Client: The target is protein subunit release factor A from Chryseobacterium.

Target sequence: MENKEELTNRLKNLLKRKEEFSILLENFNFQTKKEADQYIKNNQSKFDELKKITEEIREVKFLLMTPQEKNQYLEEQKKLKEKYSGN

Starting nanobody, numbered sequentially: QVQLVESGGGSVQAGGSLRLSCAASGSLSDFDAMAWFRQAPGKGREGVAVILLGGRIYDAVKGRFTISQDNAKNTLYLQMNSLKPEDTAMYYCAALLNADFNGPGISEEDYDYWGQGTQVTVSS

Modelled complex:
Amino acid sequence: MENKEELTNRLKNLLKRKEEFSILLENFNFQTKKEADQYIKNNQSKFDELKKITEEIREVKFLLMTPQEKNQYLEEQKKLKEKYSGN
Amino acid sequence: QVQLVESGGGSVQAGGSLRLSCAASGSLSDFDAMAWFRQAPGKGREGVAVILLGGRIYDAVKGRFTISQDNAKNTLYLQMNSLKPEDTAMYYCAALLNADFNGPGISEEDYDYWGQGTQVTVSS
Repeated sequence: MENKEELTNRLKNLLKRKEEFSILLENFNFQTKKEADQYIKNNQSKFDELKKITEEIREVKFLLMTPQEKNQYLEEQKKLKEKYSGN
Repeated sequence: QVQLVESGGGSVQAGGSLRLSCAASGSLSDFDAMAWFRQAPGKGREGVAVILLGGRIYDAVKGRFTISQDNAKNTLYLQMNSLKPEDTAMYYCAALLNADFNGPGISEEDYDYWGQGTQVTVSS
């Protein structure tokens, strides 16, 4: 299990890597879903990498939470899931 | 810790404007996408506007509505101009935690969190 210092450094590096995608994201501004989907397909490998980076950022942020913060986060997610499920 | 609460709905005459707000209890920057959907009586829920990773996608209203977000206030907005009676609907805020860029990641069924909705009524 990584300690807080290791996780903080890992988060910093992930955010730096995410910044390398700024041009890709600046160009992602379309009027229709079809155009957006085509842009994603044309840049699929970059979007695949960005997805992995954003997922890892969320995981590291969760791991940096205190036990109380984690419990609160999980309880809020359960409450939202119950409120919206079965619609 | 995500709760989404819409506000700003109401009754307005055709040609008018409204600004909807969606207050989030958590950070909007944690989501890959934020969107507005709407559901008119007797119809299915349809996408109105989407922000995907800082990009903007407008599907149903072709330049009359503008989606934006204020990350400092954790609030998503929908500026609705030139309103028509057919825009009458319940409007919902939605958030998507992890977009699937391999397929239709901008569809209603992909969204994880939903607000309770705010009613917009446009009269002739």

Consultant: All structures and binding effects here are computed, and would need experiments to confirm them.

Client: The first step is L52I+F101Y. In CDR2, L52 rests on target F28; in CDR3, F101 lies against target I40, F47 and K51 and hydrogen-bonds through its backbone to Q44. Is the variant tighter or looser?

Consultant: Looser, in the prediction, with no reliable pose. Either mutation could be responsible. The starting design remains the baseline.

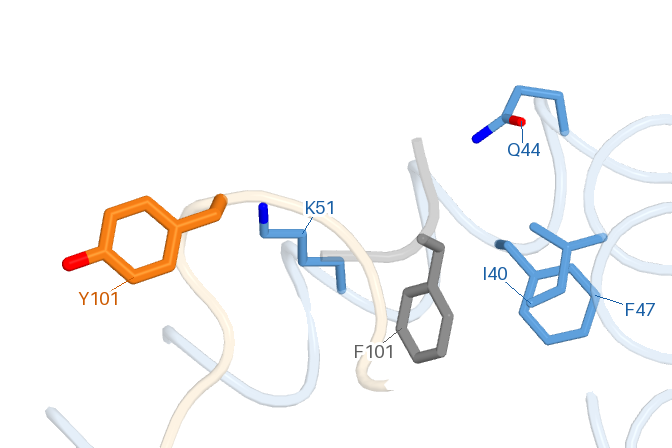
F101Y overlaid on the baseline pose near target I40, Q44, F47 and K51, with the old side chain gray, the new orange and the target blue. Here and below, any dashes link polar atoms that lie close in one sampled model; the text counts only contacts that most of the models share.

Client: Does R56L+F101Y weaken or strengthen the grip? R56, in CDR2, only grazes target F28 and N29.

Consultant: It weakens the modelled grip, again leaving the pose uncertain. Both pairs share F101Y, but neither isolates it.

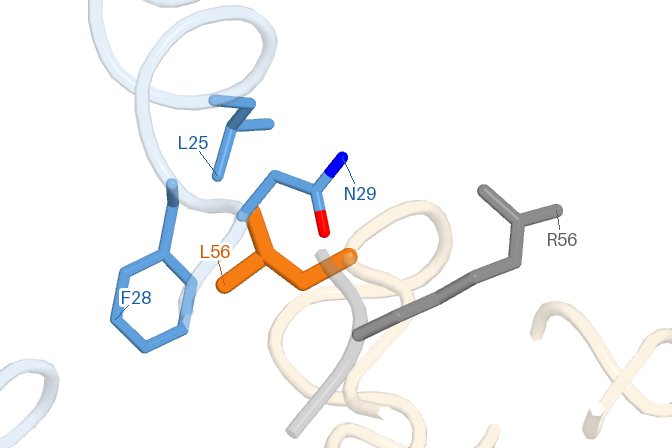
R56L overlaid on the baseline pose near target L25, F28 and N29.

Client: Does F101E, replacing the ring on target I40, F47 and K51, make a weaker binder?

Consultant: Yes, predicted weaker, with no dependable pose. A charged carboxylate probably suits that largely greasy patch poorly, despite the nearby lysine.

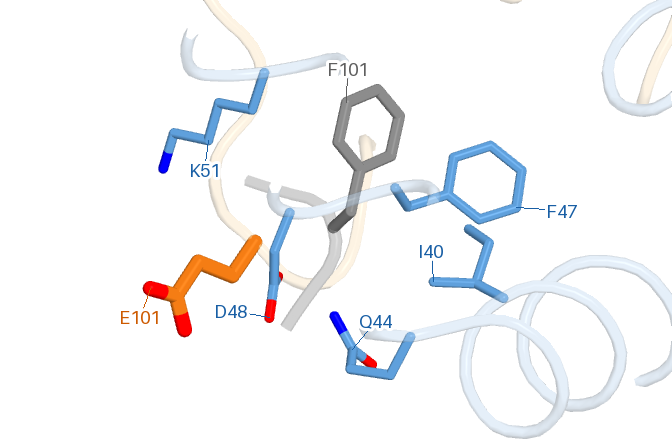
F101E overlaid on the baseline pose near target I40, Q44, F47, D48 and K51.

Client: And F101L, at the same patch: tighter or looser?

Consultant: Predicted looser, and the placement is unresolved. Hydrophobicity alone seems insufficient; leucine lacks the ring's reach and flat face.

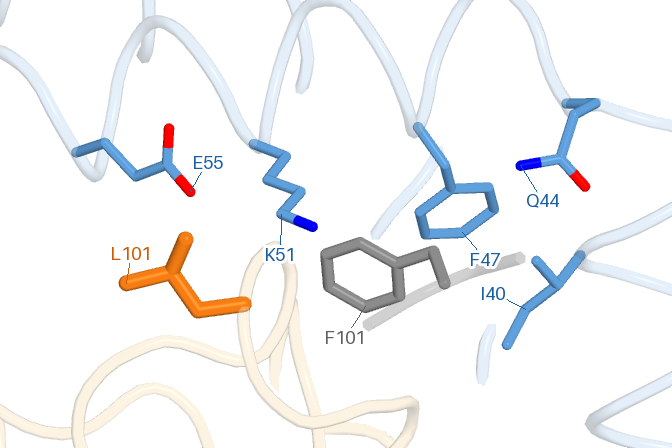
F101L overlaid on the baseline pose near target I40, Q44, F47, K51 and E55.

Client: What does R56F do to the grip, given arginine's light touch on target F28 and N29?

Consultant: It is expected to weaken it. No clear pose emerges, so the contacts offer no explanation.

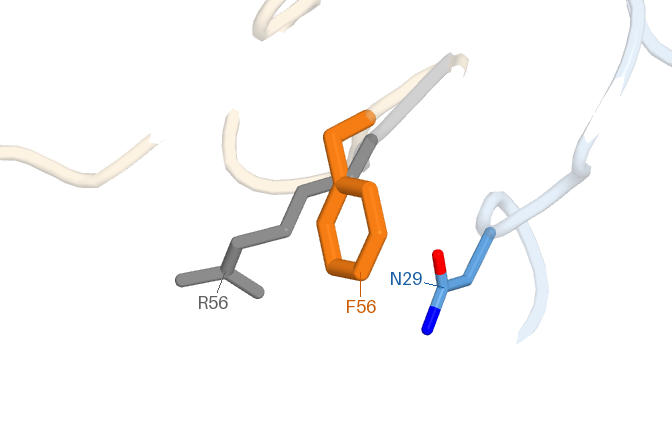
R56F overlaid on the baseline pose near target N29.

Client: In CDR1, D32 forms a salt bridge with target R58; in CDR2, L53 leans on target L50. Is D32P+L53V weaker?

Consultant: Yes, computed weaker, without a convincing pose. Proline cannot make the salt bridge and valine has less reach, so either could contribute.

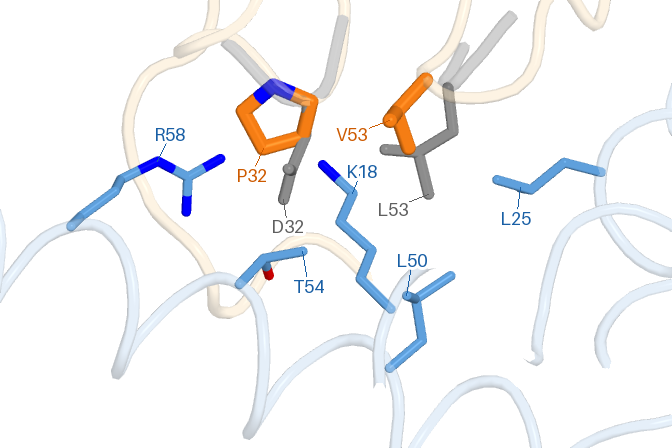
D32P+L53V overlaid on the baseline pose near target K18, L25, L50, T54 and R58.

Client: I106, in CDR3, sits against target K33. Is I106L tighter or looser?

Consultant: Much tighter, by prediction, and it becomes the baseline. L106 still touches K33, while binder R56 and Y58 gain backbone hydrogen bonds to target F28 and F30, and Y58 meets Q31. Moving the side chain's branch outward may let the binder settle against that target loop.

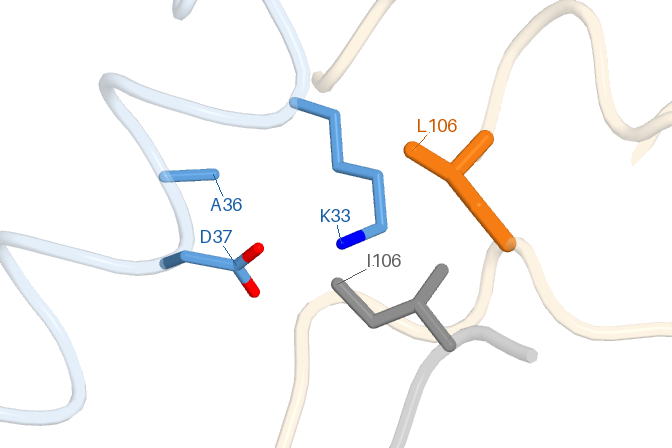
I106L beside target K33, A36 and D37.

Client: In CDR2, I57 touches target A36, while Y58 pairs backbones with target F30 and covers Q31. How does I57L+Y58L affect the grip?

Consultant: The predicted grip weakens sharply, and the pose becomes unreliable. Both replaced residues favor extended backbone, which may support that pairing, but their effects cannot be separated.

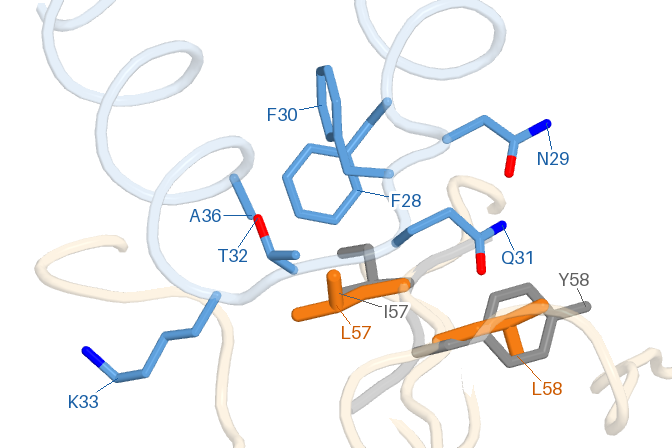
I57L+Y58L beside target F28 to K33 and A36.

Client: G103, in CDR3, brushes target D37 and I40. Does G103T weaken binding?

Consultant: Yes, greatly, in the model. T103 finds no stable contact, and binder Q1 loses its backbone hydrogen bond to target E76. The loop as it stands, with proline next door, may not accommodate threonine.

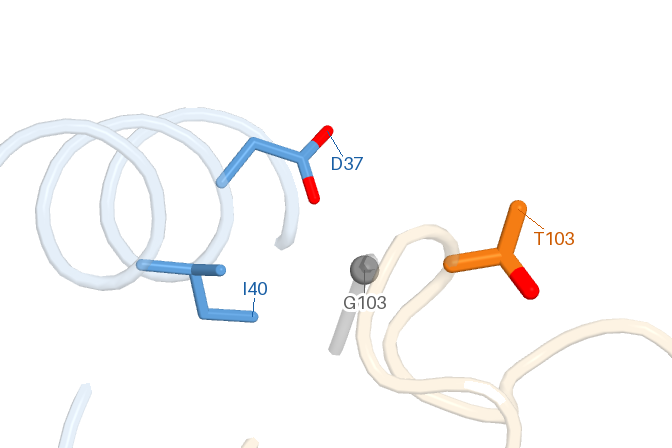
G103T beside target D37 and I40.

Client: That proline, P104, rests on target A36 and D37. Is P104V tighter or looser?

Consultant: Predicted tighter, so it joins the baseline. The V104 backbone hydrogen-bonds to target K33 and D37, plausibly because removing proline frees an amide NH and relaxes the loop. Binder D30 gains a salt bridge to target K61, and N98 and A99 bond to target K51, though the Q1 bond is lost.

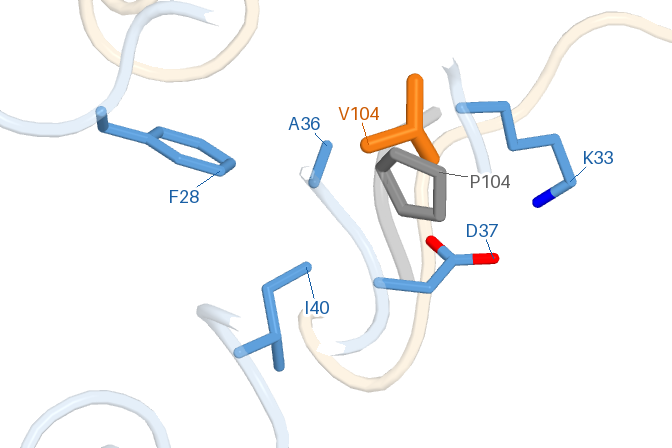
P104V beside target F28, K33, A36, D37 and I40.

Client: G54, in CDR2, scarcely reaches target N29. Does G54A weaken or strengthen the grip?

Consultant: It weakens it greatly in the prediction. A54 only grazes target L25. Despite some gains in CDR3, binder R56 and G63 lose backbone bonds to target N29 and Q31, and F101 leaves target T54. The turn may need glycine's backbone freedom.

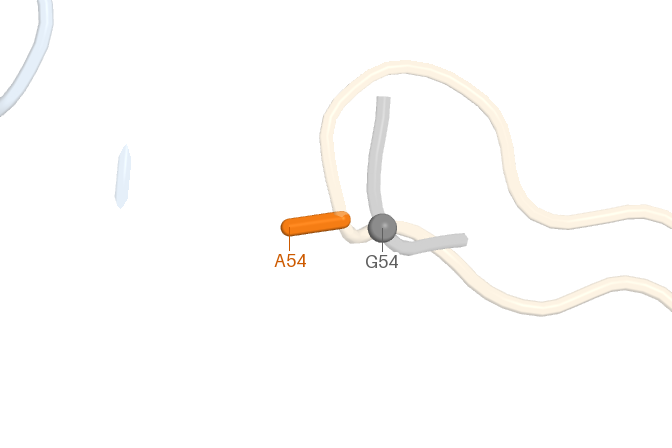
G54A, with no target residue close enough to be drawn.

Client: Is Y58Q weaker? The tyrosine pairs backbones with target F30 and lies over Q31.

Consultant: Yes, far weaker as computed. Q58 keeps the backbone bond but loses the Q31 packing, and binder R56 and N102 lose bonds to target N29 and Q44. New contacts from F101 and V104 do not compensate. The ring probably helps seat the binder on this loop.

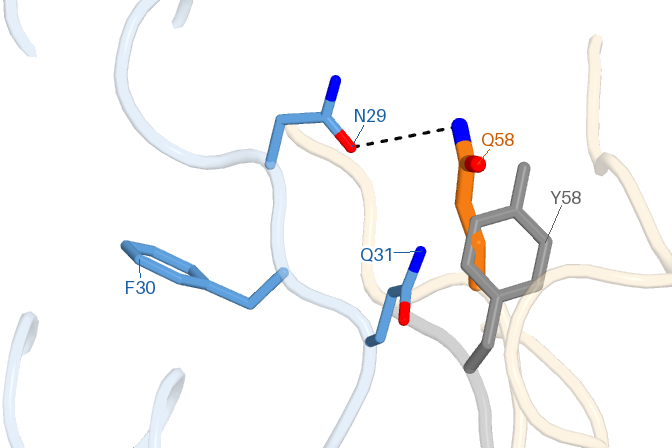
Y58Q beside target N29, F30 and Q31.

Client: I57 now touches target F28 and A36, and L106 touches target K33. Is I57D+L106F tighter or looser?

Consultant: Predicted much looser, and the pose shifts. F106 still meets K33, but D57 has no lasting contact. Binder Y58 gains a bond to target L25, while D30, L53 and R56 lose links to target K61, L25 and F28. Charge at a nonpolar site is a plausible cause, though the bulkier F106 may contribute.

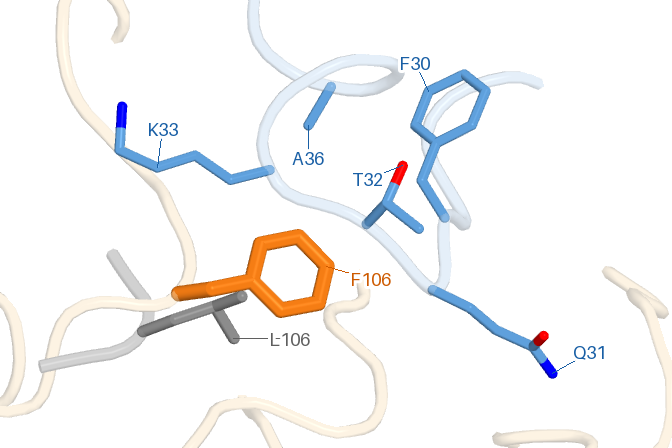
L106F beside target F30, Q31, T32, K33 and A36.

Client: What does G103T+G105Q do to the grip? G103 skims target K33, D37 and I40; G105 has no regular contact.

Consultant: It strengthens the modelled grip, and both are carried forward. T103 hydrogen-bonds to K33 and D37, while Q105 makes no consistent contact. Threonine hurt the prediction earlier, so V104, Q105 or both may now help position its hydroxyl.

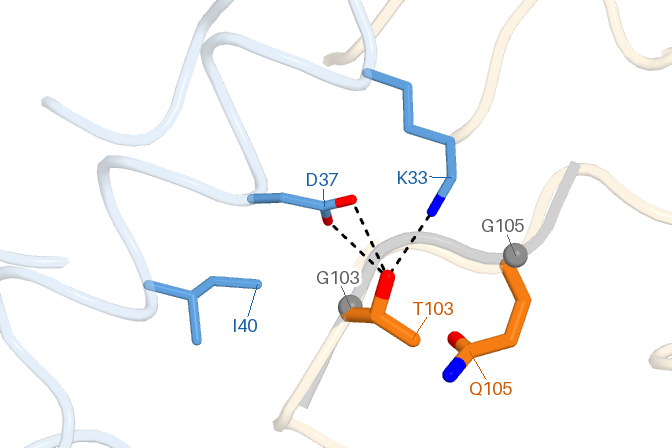
G103T+G105Q beside target K33, D37 and I40.

Client: Does T103N, replacing that partner of target K33 and D37, make a weaker binder?

Consultant: Yes, predicted weaker. N103 merely brushes those residues and I40, and bonds elsewhere rearrange. Polarity alone seems insufficient: the longer amide probably misses the geometry the hydroxyl finds in this loop.

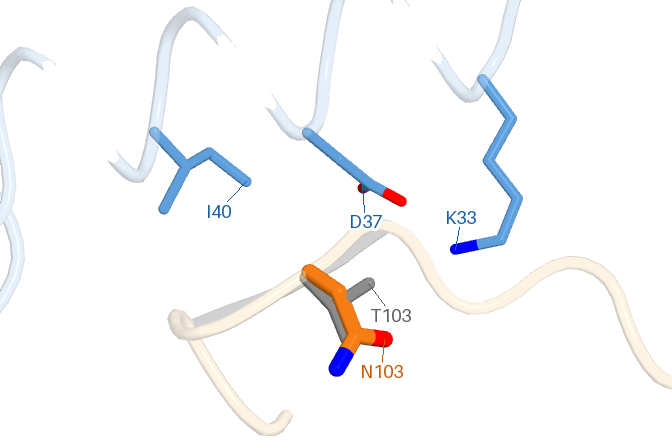
T103N beside target K33, D37 and I40.

Client: Y58 holds target F30 and Q31, and the V104 backbone bonds to target K33 and D37. Is Y58L+V104K tighter or looser?

Consultant: Far looser, the model suggests, with no trustworthy pose. Losing the ring fits the Y58Q result, but lysine near target K33 could also be repelled.

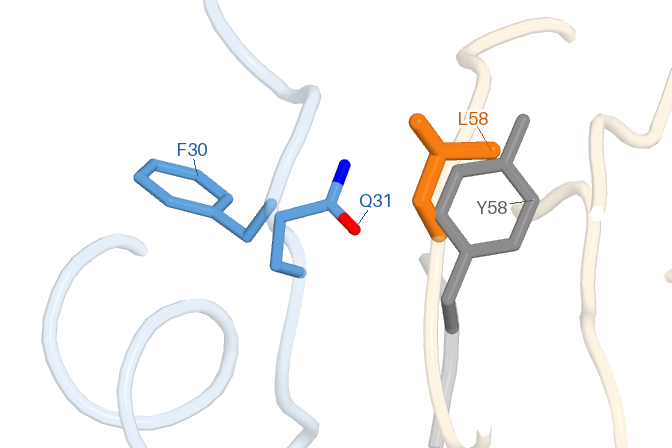
Y58L overlaid on the baseline pose near target F30 and Q31.

Client: In CDR3, the L97 backbone bonds to target R58, and F101 now lies on target F47, L50, K51 and T54. Does L97Y+F101Y weaken or strengthen the grip?

Consultant: It strengthens the predicted grip, giving a new baseline. Y97 keeps the bond and also lies against R58, as aromatic rings often do with arginine. Y101 retains F47, L50 and K51 and hydrogen-bonds to T54 and, by its backbone, Q44. Binder D30 and V104 add contacts with target R58 and A36. Neither mutation earns sole credit, and the early F101Y results came with different partners and a different baseline.

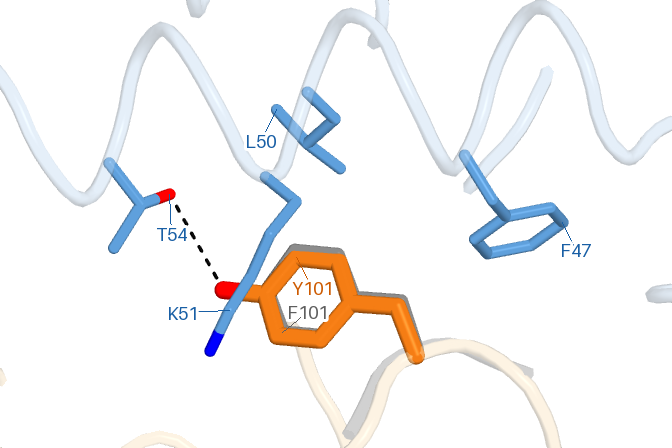
F101Y beside target F47, L50, K51 and T54.

Client: Y101 makes those contacts, while D112, in CDR3, touches target L80 and Y84 and hydrogen-bonds to K83 and Y84. Is Y101M+D112Y weaker?

Consultant: Yes, much weaker by prediction. M101 loses target L50 and T54; Y112 keeps the packing but none of the hydrogen bonds. Binder D30 and Y97 also lose contacts with target R58, and L53 with target F47. Both mutations remove polar anchors, so either may matter.

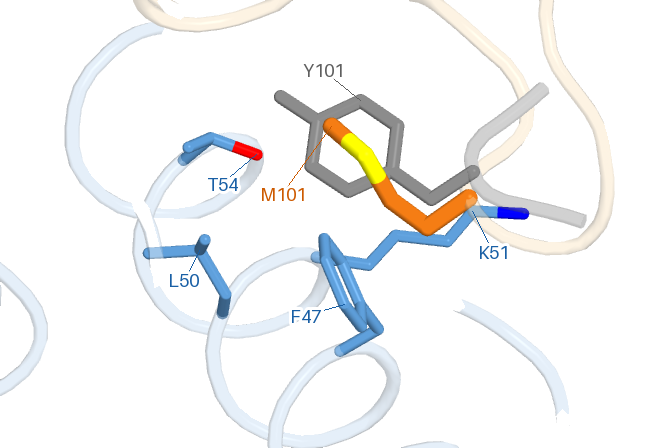
Y101M beside target F47, L50, K51 and T54.

Client: Which design is best overall?

Consultant: The one with L97Y+F101Y+G103T+P104V+G105Q+I106L, which has a confident modelled interface and is predicted to bind far better than the start.

Final sequence: QVQLVESGGGSVQAGGSLRLSCAASGSLSDFDAMAWFRQAPGKGREGVAVILLGGRIYDAVKGRFTISQDNAKNTLYLQMNSLKPEDTAMYYCAALYNADYNTVQLSEEDYDYWGQGTQVTVSS

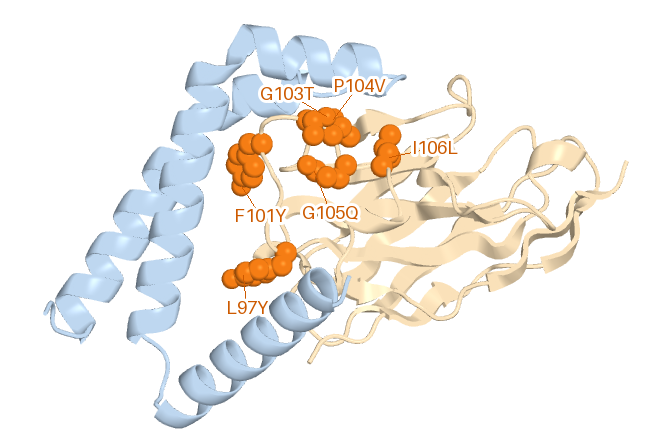
The final complex, with the target pale blue, the binder pale orange and side chains that differ from the start as orange spheres.

Client: What does this target want from a binder?

Consultant: The predictions favor backbone pairing between CDR2 and the target loop from F28 to T32, supported by glycine at binder position 54, arginine at 56, hydrophobic isoleucine at 57 and an aromatic ring at 58.

In CDR3, they favor an aromatic at 101 against target F47, L50 and K51, with tyrosine also reaching T54 in the final setting. Target K33 and D37 suit leucine at 106, valine in place of proline at 104 and, alongside V104 and Q105, threonine at 103. Binder D32 and Y97 engage target R58, while D112 and Y113 hold the helix from target E76 to Y84, though none of these four is tested alone.

They disfavor nonaromatic residues at binder positions 58 and 101, alanine at 54, phenylalanine at 56 and asparagine at 103. Charge at 57 or 104 is suspect, on evidence from pairs only.